Biochemist: The target is a Photorhabdus protein, or possibly one domain of it, listed as Photorhabdus luminescens subsp. laumondii TTO1 complete genome segment 17/17.

Target sequence: MINEQDIYERIKQVLANAPRNQYTAELHLQMIKYADELKNITAKDFCEGVGLTQSFGTEFSKMRNLTQRLKTAGLNTDLL

Starting nanobody, numbered sequentially along the chain: QVQLVESGGGLVRPGGSLRLSCAASGSSIIILEYGWYRQAPGKQRELVARIFNEDPPDYADSVKGRFTISRDNAKNAVYLQMNSLKPEDTAVYYCNADATLDGEDEYWGQGTQVTVSS

Computed backbone of the complex, before any changes:
């Protein structure tokens, strides 16, 4: 089972390689990809773990709330 | 919550070089984009150079080939190497750090004077 710290490090690496015009989109996709693994994590803890400013905390909450409806519609989060 | 501290300004003769440094402190958040701006007396502040992640830097046309921006993420620092300085480069130089890319969490230094004069 992957822990939160391993998830945060994976997200950091993906974001470090994102082009400037793709950064926010990639961040949102990573939030969706790990939403189930991070279901008990506060937005504050997520931002601190990844190293993001707290301004992105609202985005984390939004993406996590969307994920179950997206999976019901057919999204495979393993492919993100 | 992020503080930027600039250093390296001063007086230099035309054709000389200076290296500006800027360190970010007060938080462990990742800075996405650093920039250097300058403002000469009576003029509006203008972009000199900026650097996002591992992307190639952007430069103002007036400094291309003479100035180089670089960053050291381990030190949370950004630098501006200024070569072949001209009197037209005389200005207060400001460090900028943007944690959101849209200016929502953007930080500025106090400025450091660069004077290029005979």
């Amino acid at each position: 089972m992957i822990n939160e710290q391993d998830i945060y490090e994976r997200i950091k690496q993906v974001l470090a390689n994102a082009p400037r015009n793709q950064y926010t989109a990639e961040l949102h996709l990573q939030m969706i990809k790990y939403a189930d693994e991070l279901k008990n994590i506060t937005a504050k803890d997520f931002c601190e773990g990844v190293g993001l400013t707290q301004s992105f905390g609202t985005e984390f909450s939004k993406m996590r709330n969307l994920t179950q409806r997206l999976k019901t519609a057919g999204l495979n989060t393993d492919l993100l | 919550q992020v503080q930027l501290v600039e250093s390296g300004g001063g007086l230099v003769r035309p054709g000389g070089s200076l290296r500006l440094s800027c360190a970010a402190s007060g938080s462990s958040i990742i800075i996405l984009e650093y920039g250097w701006y300058r403002q000469a007396p009576g003029k509006q502040r203008e972009l000199v150079a900026r650097i996002f992640n591992e992307d190639p830097p952007d430069y103002a046309d007036s400094v291309k080939g003479r100035f180089t921006i670089s960053r050291d993420n381990a030190k949370n620092a950004v630098y501006l190497q200024m070569n072949s300085l001209k009197p037209e480069d005389t200005a207060v130089y400001y460090c900028n750090a943007d944690a959101t890319l849209d200016g929502e969490d953007e930080y500025w230094g106090q400025g450091t004077q660069v004077t290029v004069s005979s």

Structural biologist: Every structure and binding effect here is a computer prediction rather than a measurement.

Biochemist: Take E54G+D105I. Binder E54 has no steady contact, while D105 in CDR3 lies against target T53 and hydrogen-bonds to it and S55. Does this mutant hold the target more tightly?

Structural biologist: Seemingly not; its predicted grip loosens, and the starting design remains the incumbent. The mutant cannot be placed reliably. Isoleucine may suit those target hydroxyls poorly, though the glycine could also contribute.

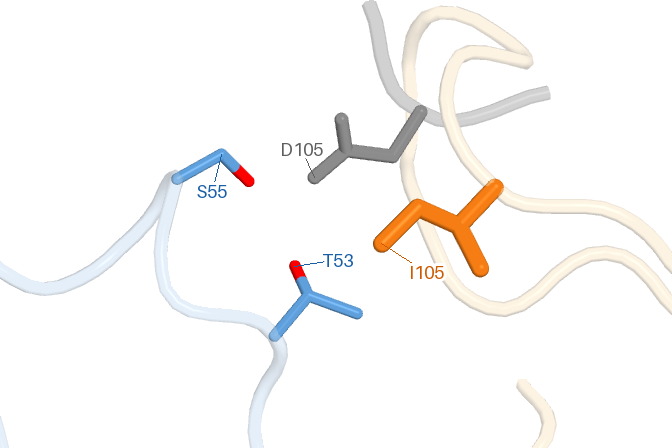
Binder D105I beside target T53 and S55, with the old side chain gray, the new one orange and target residues blue. Dashes in these pictures mark polar contacts in a single prediction; the description keeps to bonds found in a majority of the models.

Biochemist: E104D+D105E swaps two binder acids, one grazing target S55 and the other bonded to T53 and S55. Which binds more tightly, mutant or incumbent?

Structural biologist: Neither; they look equivalent in the prediction, so the incumbent stays. Binder D104 has no steady partner, and E105 rests on target T53 without the hydrogen bonds. Those bonds may be dispensable, or offset by new ones from binder N53 and D55 to the target backbone.

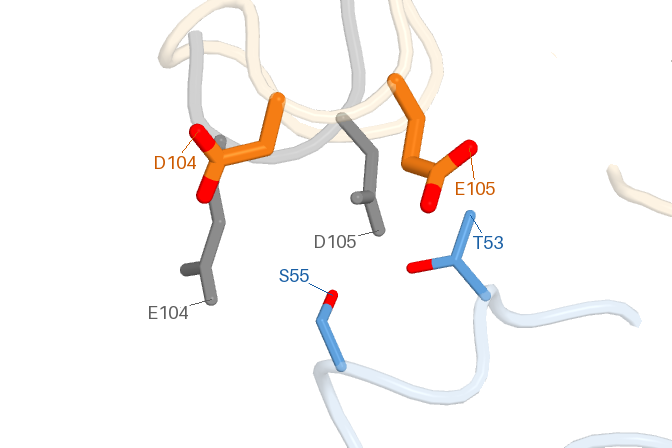
Binder E104D+D105E with target T53 and S55.

Biochemist: A99V+D105G changes two residues lying against target T53, the aspartate also bonding to T53 and S55. Does it improve on the incumbent?

Structural biologist: No, predicted binding declines, and no dependable arrangement emerges. Valine might crowd target T53, or glycine might remove useful contact there; I cannot separate the two.

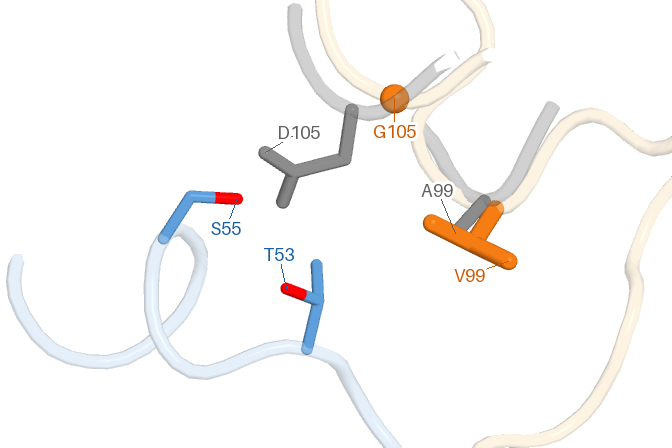
Binder A99V+D105G with target T53 and S55.

Biochemist: Binder F52, in CDR2, nestles against target P19, R20 and Y23. After F52D, how well does the nanobody bind?

Structural biologist: Probably far less well, and the prediction offers no trustworthy complex. An acid might seem a match for target R20, but this patch apparently needs a broad nonpolar face against its rings and the arginine's stem.

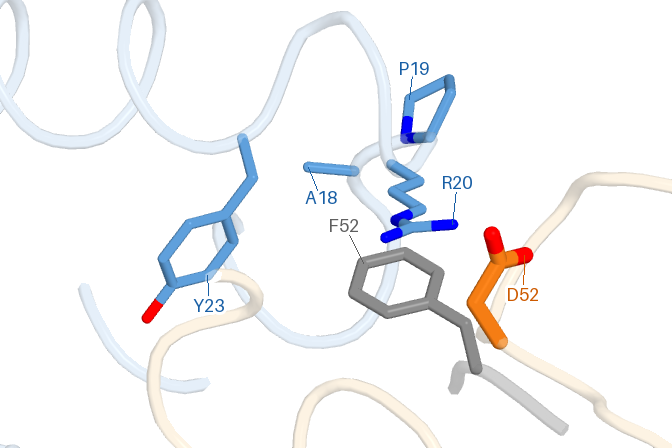
Binder F52D with target A18, P19, R20 and Y23.

Biochemist: In L32M+E54K, the CDR1 leucine touches target Y23 and the CDR2 glutamate has no steady partner. Is the effect on affinity positive, negative or null?

Structural biologist: Positive, as computed, making this the incumbent. Binder M32 still meets target Y23, and K54 hydrogen-bonds to target N17. Binder I30 also gains contact with target K12 and V50. The lysine's new bond is a plausible cause, but this pair does not isolate it.

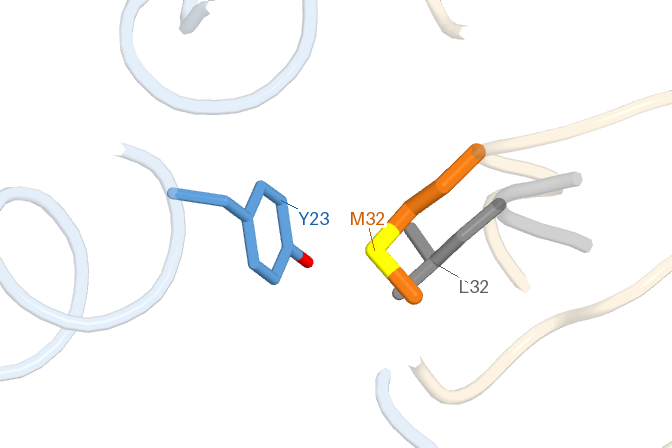
Binder L32M with target Y23.

Biochemist: Binder I30 sits against target K12, V50 and G51, with a backbone hydrogen bond to G51, while F52 covers target P19, R20 and Y23. Tighter or looser after I30L+F52A?

Structural biologist: Much looser, by prediction, with no credible placement. Losing the aromatic ring probably hurts, as F52D suggests, although leucine's different branching may add to the damage.

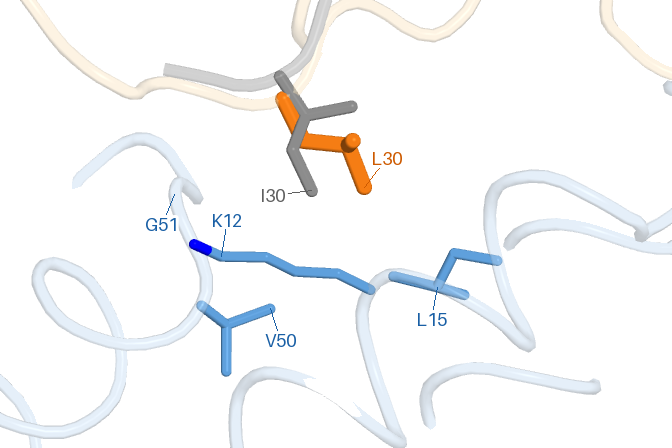
Binder I30L with target K12, L15, V50 and G51.

Biochemist: I30S+A99L changes that same isoleucine and an alanine that now only brushes target T53 and F56. Does this mutant hold on more tightly?

Structural biologist: Seemingly not; its modelled grip loosens greatly, and its contacts cannot be trusted. Serine probably gives up the isoleucine's nonpolar packing, and leucine may be too large for position 99. Either could be responsible.

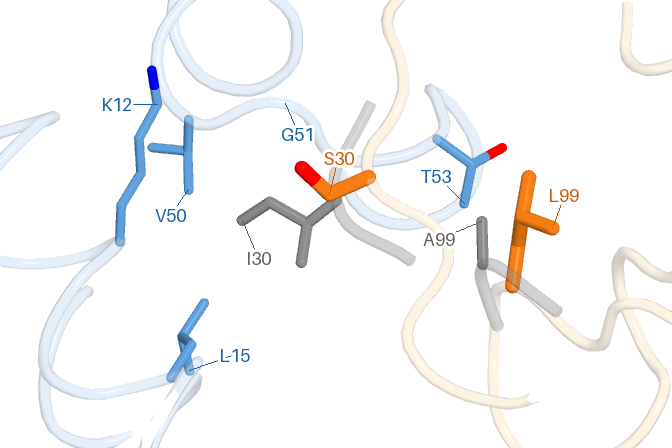
Binder I30S+A99L with target K12, L15, V50, G51 and T53.

Biochemist: Binder I29, in CDR1, leans on target T53. Compare I29T with the incumbent: which binds more tightly?

Structural biologist: The incumbent, by a wide predicted margin. The mutant finds no convincing position on the target. Threonine is branched like isoleucine but smaller and polar, so nonpolar bulk seems important here, either for the contact or for shaping the loop.

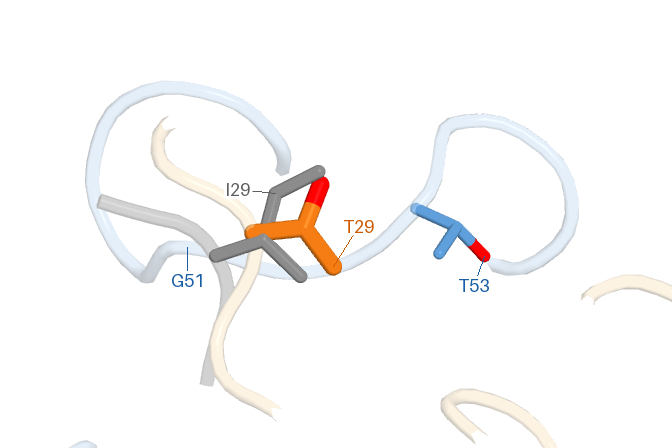
Binder I29T with target G51 and T53.

Biochemist: Next door, binder S28 just skims target G51. Can you tell me whether S28Q improves binding?

Structural biologist: No improvement; computed binding is on a par, and the incumbent stays. Glutamine also just skims target G51, which suggests an edge position with room to spare.

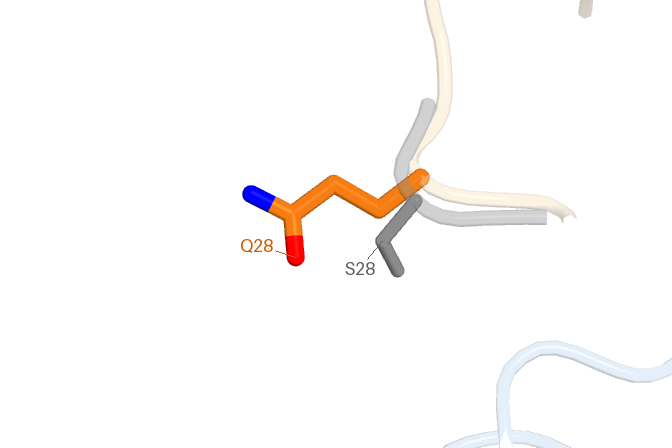
Binder S28Q, with no target residue close enough to be drawn.

Biochemist: Binder T100, in CDR3, rests against target F56. How well does the nanobody bind after T100G?

Structural biologist: Probably better than before, according to the prediction, and this becomes the incumbent. Glycine itself hardly reaches target T53, S55 and F56, but binder L101 leaves target Y23 to lie against F56 and E59. Removing the side chain may free the loop to settle more comfortably.

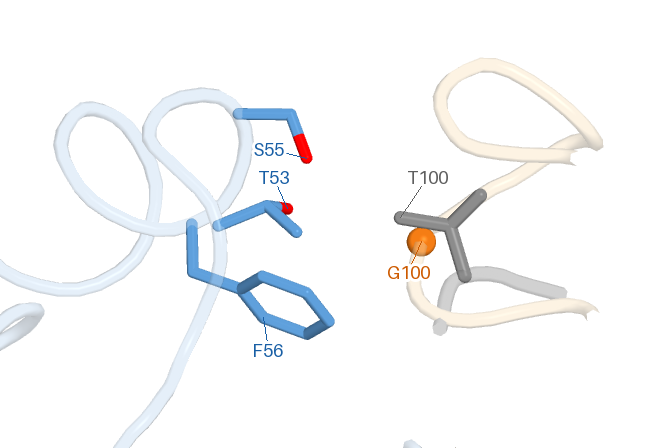
Binder T100G with target T53, S55 and F56.

Biochemist: Binder N53 hydrogen-bonds to the backbone of target L15 and A18 and touches A16, while D105 still bonds to target T53 and S55. Is the effect of N53D+D105G positive, negative or null?

Structural biologist: Strongly negative for predicted affinity, with no reliable bound structure. Asparagine's amide can donate hydrogen bonds to backbone carbonyls, whereas aspartate cannot. That could explain the loss, but D105G may share the blame.

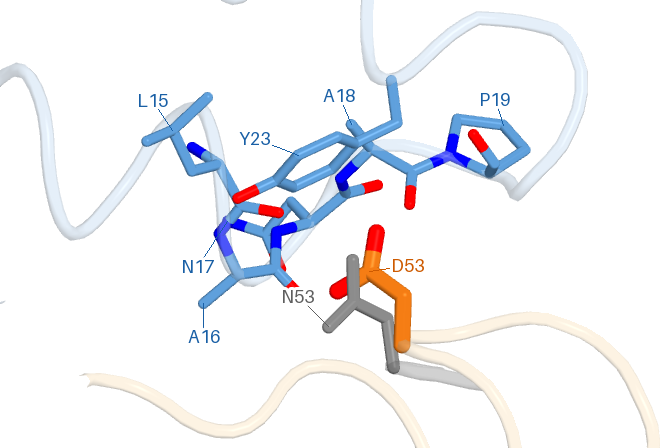
Binder N53D, with the mutant laid onto the earlier design's pose, beside target L15, A16, N17, A18, P19 and Y23.

Biochemist: K54P+G100S replaces the lysine bonded to target N17 and the glycine grazing target T53, S55 and F56. Tighter or looser?

Structural biologist: Far looser in the prediction, and where it would sit is unclear. Proline lacks lysine's hydrogen-bonding group and restricts the backbone, while serine takes away glycine's freedom, so either loop might suffer.

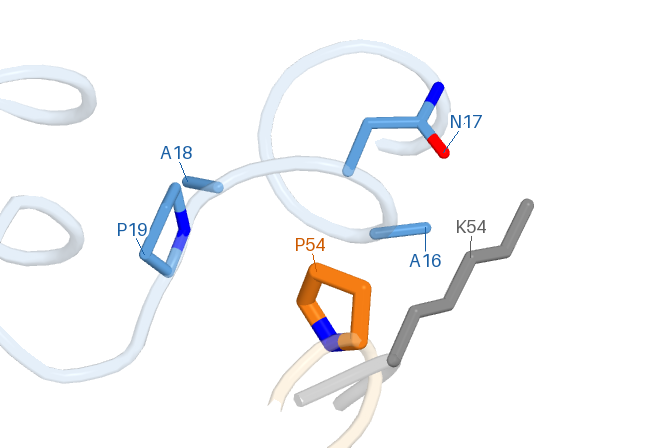
Binder K54P with target A16, N17, A18 and P19.

Biochemist: G100D alone puts an acid where that glycine grazes the target. Does it hold on more tightly?

Structural biologist: Seemingly not; its computed grip loosens. Binder D100 gains a hydrogen bond to target S55, but L101 loses contact with target F56 and E59. The new bond apparently does not repay the disturbance to the loop.

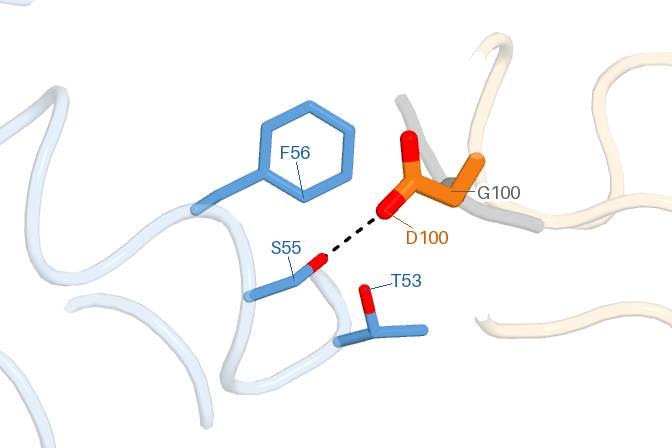
Binder G100D with target T53, S55 and F56.

Biochemist: F52W+K54L enlarges the ring on target P19, R20 and Y23 and replaces the lysine bonded to target N17. Which binds more tightly, mutant or incumbent?

Structural biologist: The incumbent is predicted to, by far. Binder W52 keeps those contacts and adds a hydrogen bond to the backbone of target A18. Binder L54 only brushes target A16 and N17, and L101 loses target E59. Losing the lysine's bond may matter, but the contacts do not explain so large a drop.

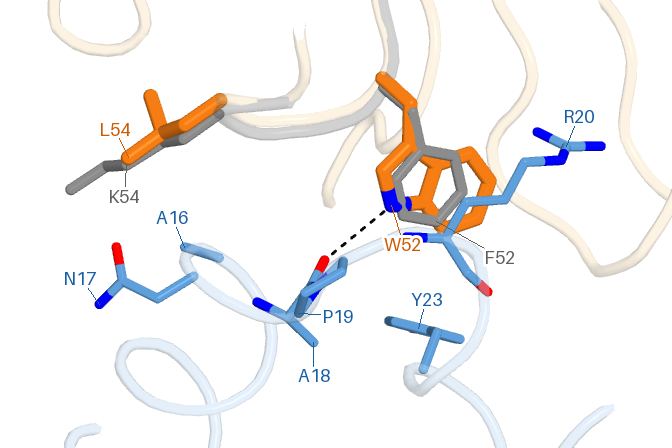
Binder F52W+K54L with target A16, N17, A18, P19, R20 and Y23.

Biochemist: I29V+G100R trims the isoleucine on target T53 and replaces the glycine near target S55 and F56. Does binding improve over the incumbent?

Structural biologist: No, modelled binding declines. Binder V29 touches target L52 and T53, and R100 bonds to target S55, lies on F56 and forms a salt bridge with E59. However, binder I30, N53 and D55 lose contacts with target V50, A18 and P19, respectively. Gains in CDR3 may come at the other loops' expense, though neither replacement is isolated.

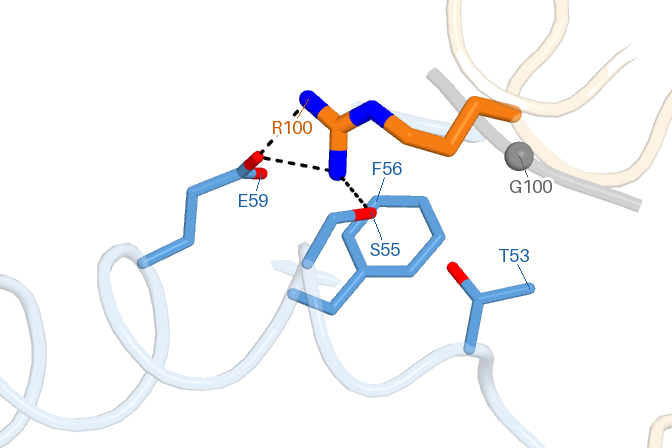
Binder G100R with target T53, S55, F56 and E59.

Biochemist: In the incumbent, binder E104 rests against target S55. After E104S, how well does it bind?

Structural biologist: Probably about as well as before, going by the prediction, so the incumbent stands. Serine scarcely reaches target S55, and binder L101 loses target E59. Neither contact seems to contribute much.

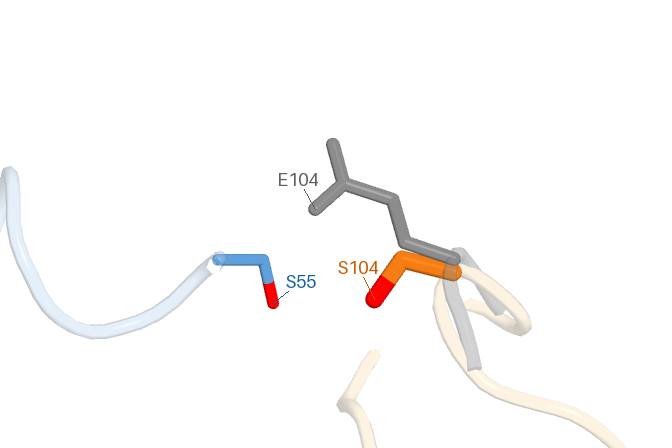
Binder E104S with target S55.

Biochemist: G100R+D105W puts large side chains in place of the glycine skimming target T53, S55 and F56 and the aspartate bonded to T53 and S55. Positive, negative or null?

Structural biologist: Strongly negative for computed affinity. Binder R100 again engages target S55, F56 and E59, while W105 lies on target T53 without the aspartate's hydrogen bonds. Binder L101 trades target F56 and E59 for R20. The combined bulk may distort CDR3, and the salt bridge does not rescue it.

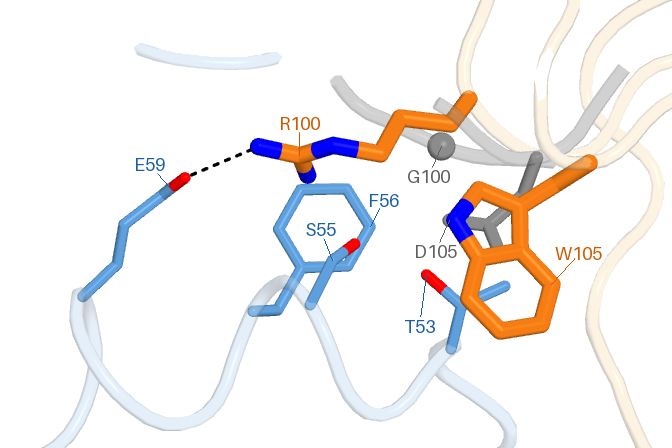
Binder G100R+D105W with target T53, S55, F56 and E59.

Biochemist: M32L+E104S restores leucine where methionine meets target Y23 and removes the glutamate on target S55. Tighter or looser?

Structural biologist: Tighter, by prediction, so it becomes the incumbent. Binder L32 keeps target Y23, and S104 has no steady partner. Binder L101 returns from target F56 to Y23, D102 gains a salt bridge with target R20, and binder R50 no longer sits close to that like charge. Since E104S alone is neutral, leucine probably helps, alone or together with serine. That also points to E54K as the useful part of L32M+E54K.

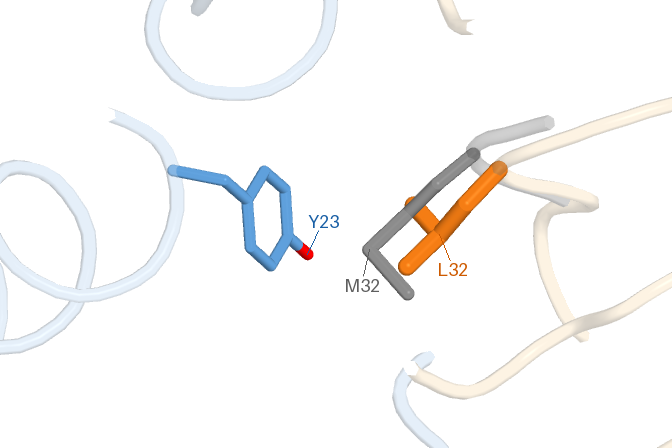
Binder M32L with target Y23.

Biochemist: Which design is best overall?

Structural biologist: That one, which carries E54K+T100G+E104S relative to the start. It is predicted to bind far better than the starting nanobody, and its interface is modelled with confidence.

Final sequence: QVQLVESGGGLVRPGGSLRLSCAASGSSIIILEYGWYRQAPGKQRELVARIFNKDPPDYADSVKGRFTISRDNAKNAVYLQMNSLKPEDTAVYYCNADAGLDGSDEYWGQGTQVTVSS

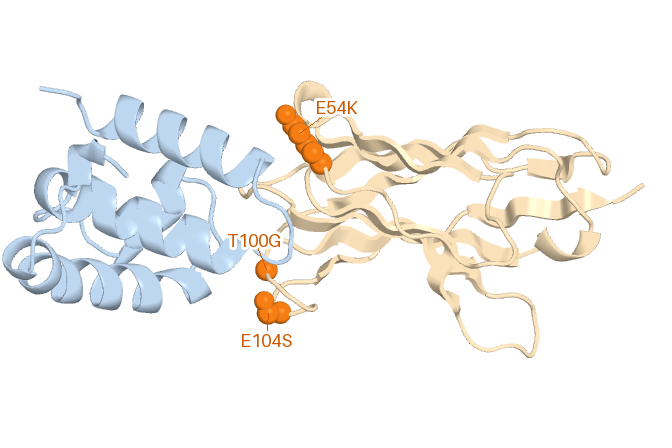
The whole final complex, with the target pale blue, the binder pale orange and side chains that differ from the start as orange spheres.

Biochemist: What does this target want from a binder?

Structural biologist: The predictions favor nonpolar side chains in CDR1: I30 against target K12 and G51, and L32 against target Y23. They also favor keeping binder I29, although it is not among the final design's main contacts. In CDR2 they favor phenylalanine at 52 over target P19, R20 and Y23, asparagine at 53 bonding to the target backbone, and lysine at 54 reaching target N17. The evidence for positions 30, 53 and 54 comes only from paired replacements.

In CDR3 they favor glycine at 100 and, less certainly, an acid at 105 beside target T53. Binder E33 and D102 pair with target R20, and L101 lies on target Y23, though no mutant tests those three. Binder positions 28 and 104 look tolerant.

The predictions argue against making position 29 polar, removing the ring at 52, or putting a side chain back at 100, even one that offers an extra hydrogen bond or salt bridge.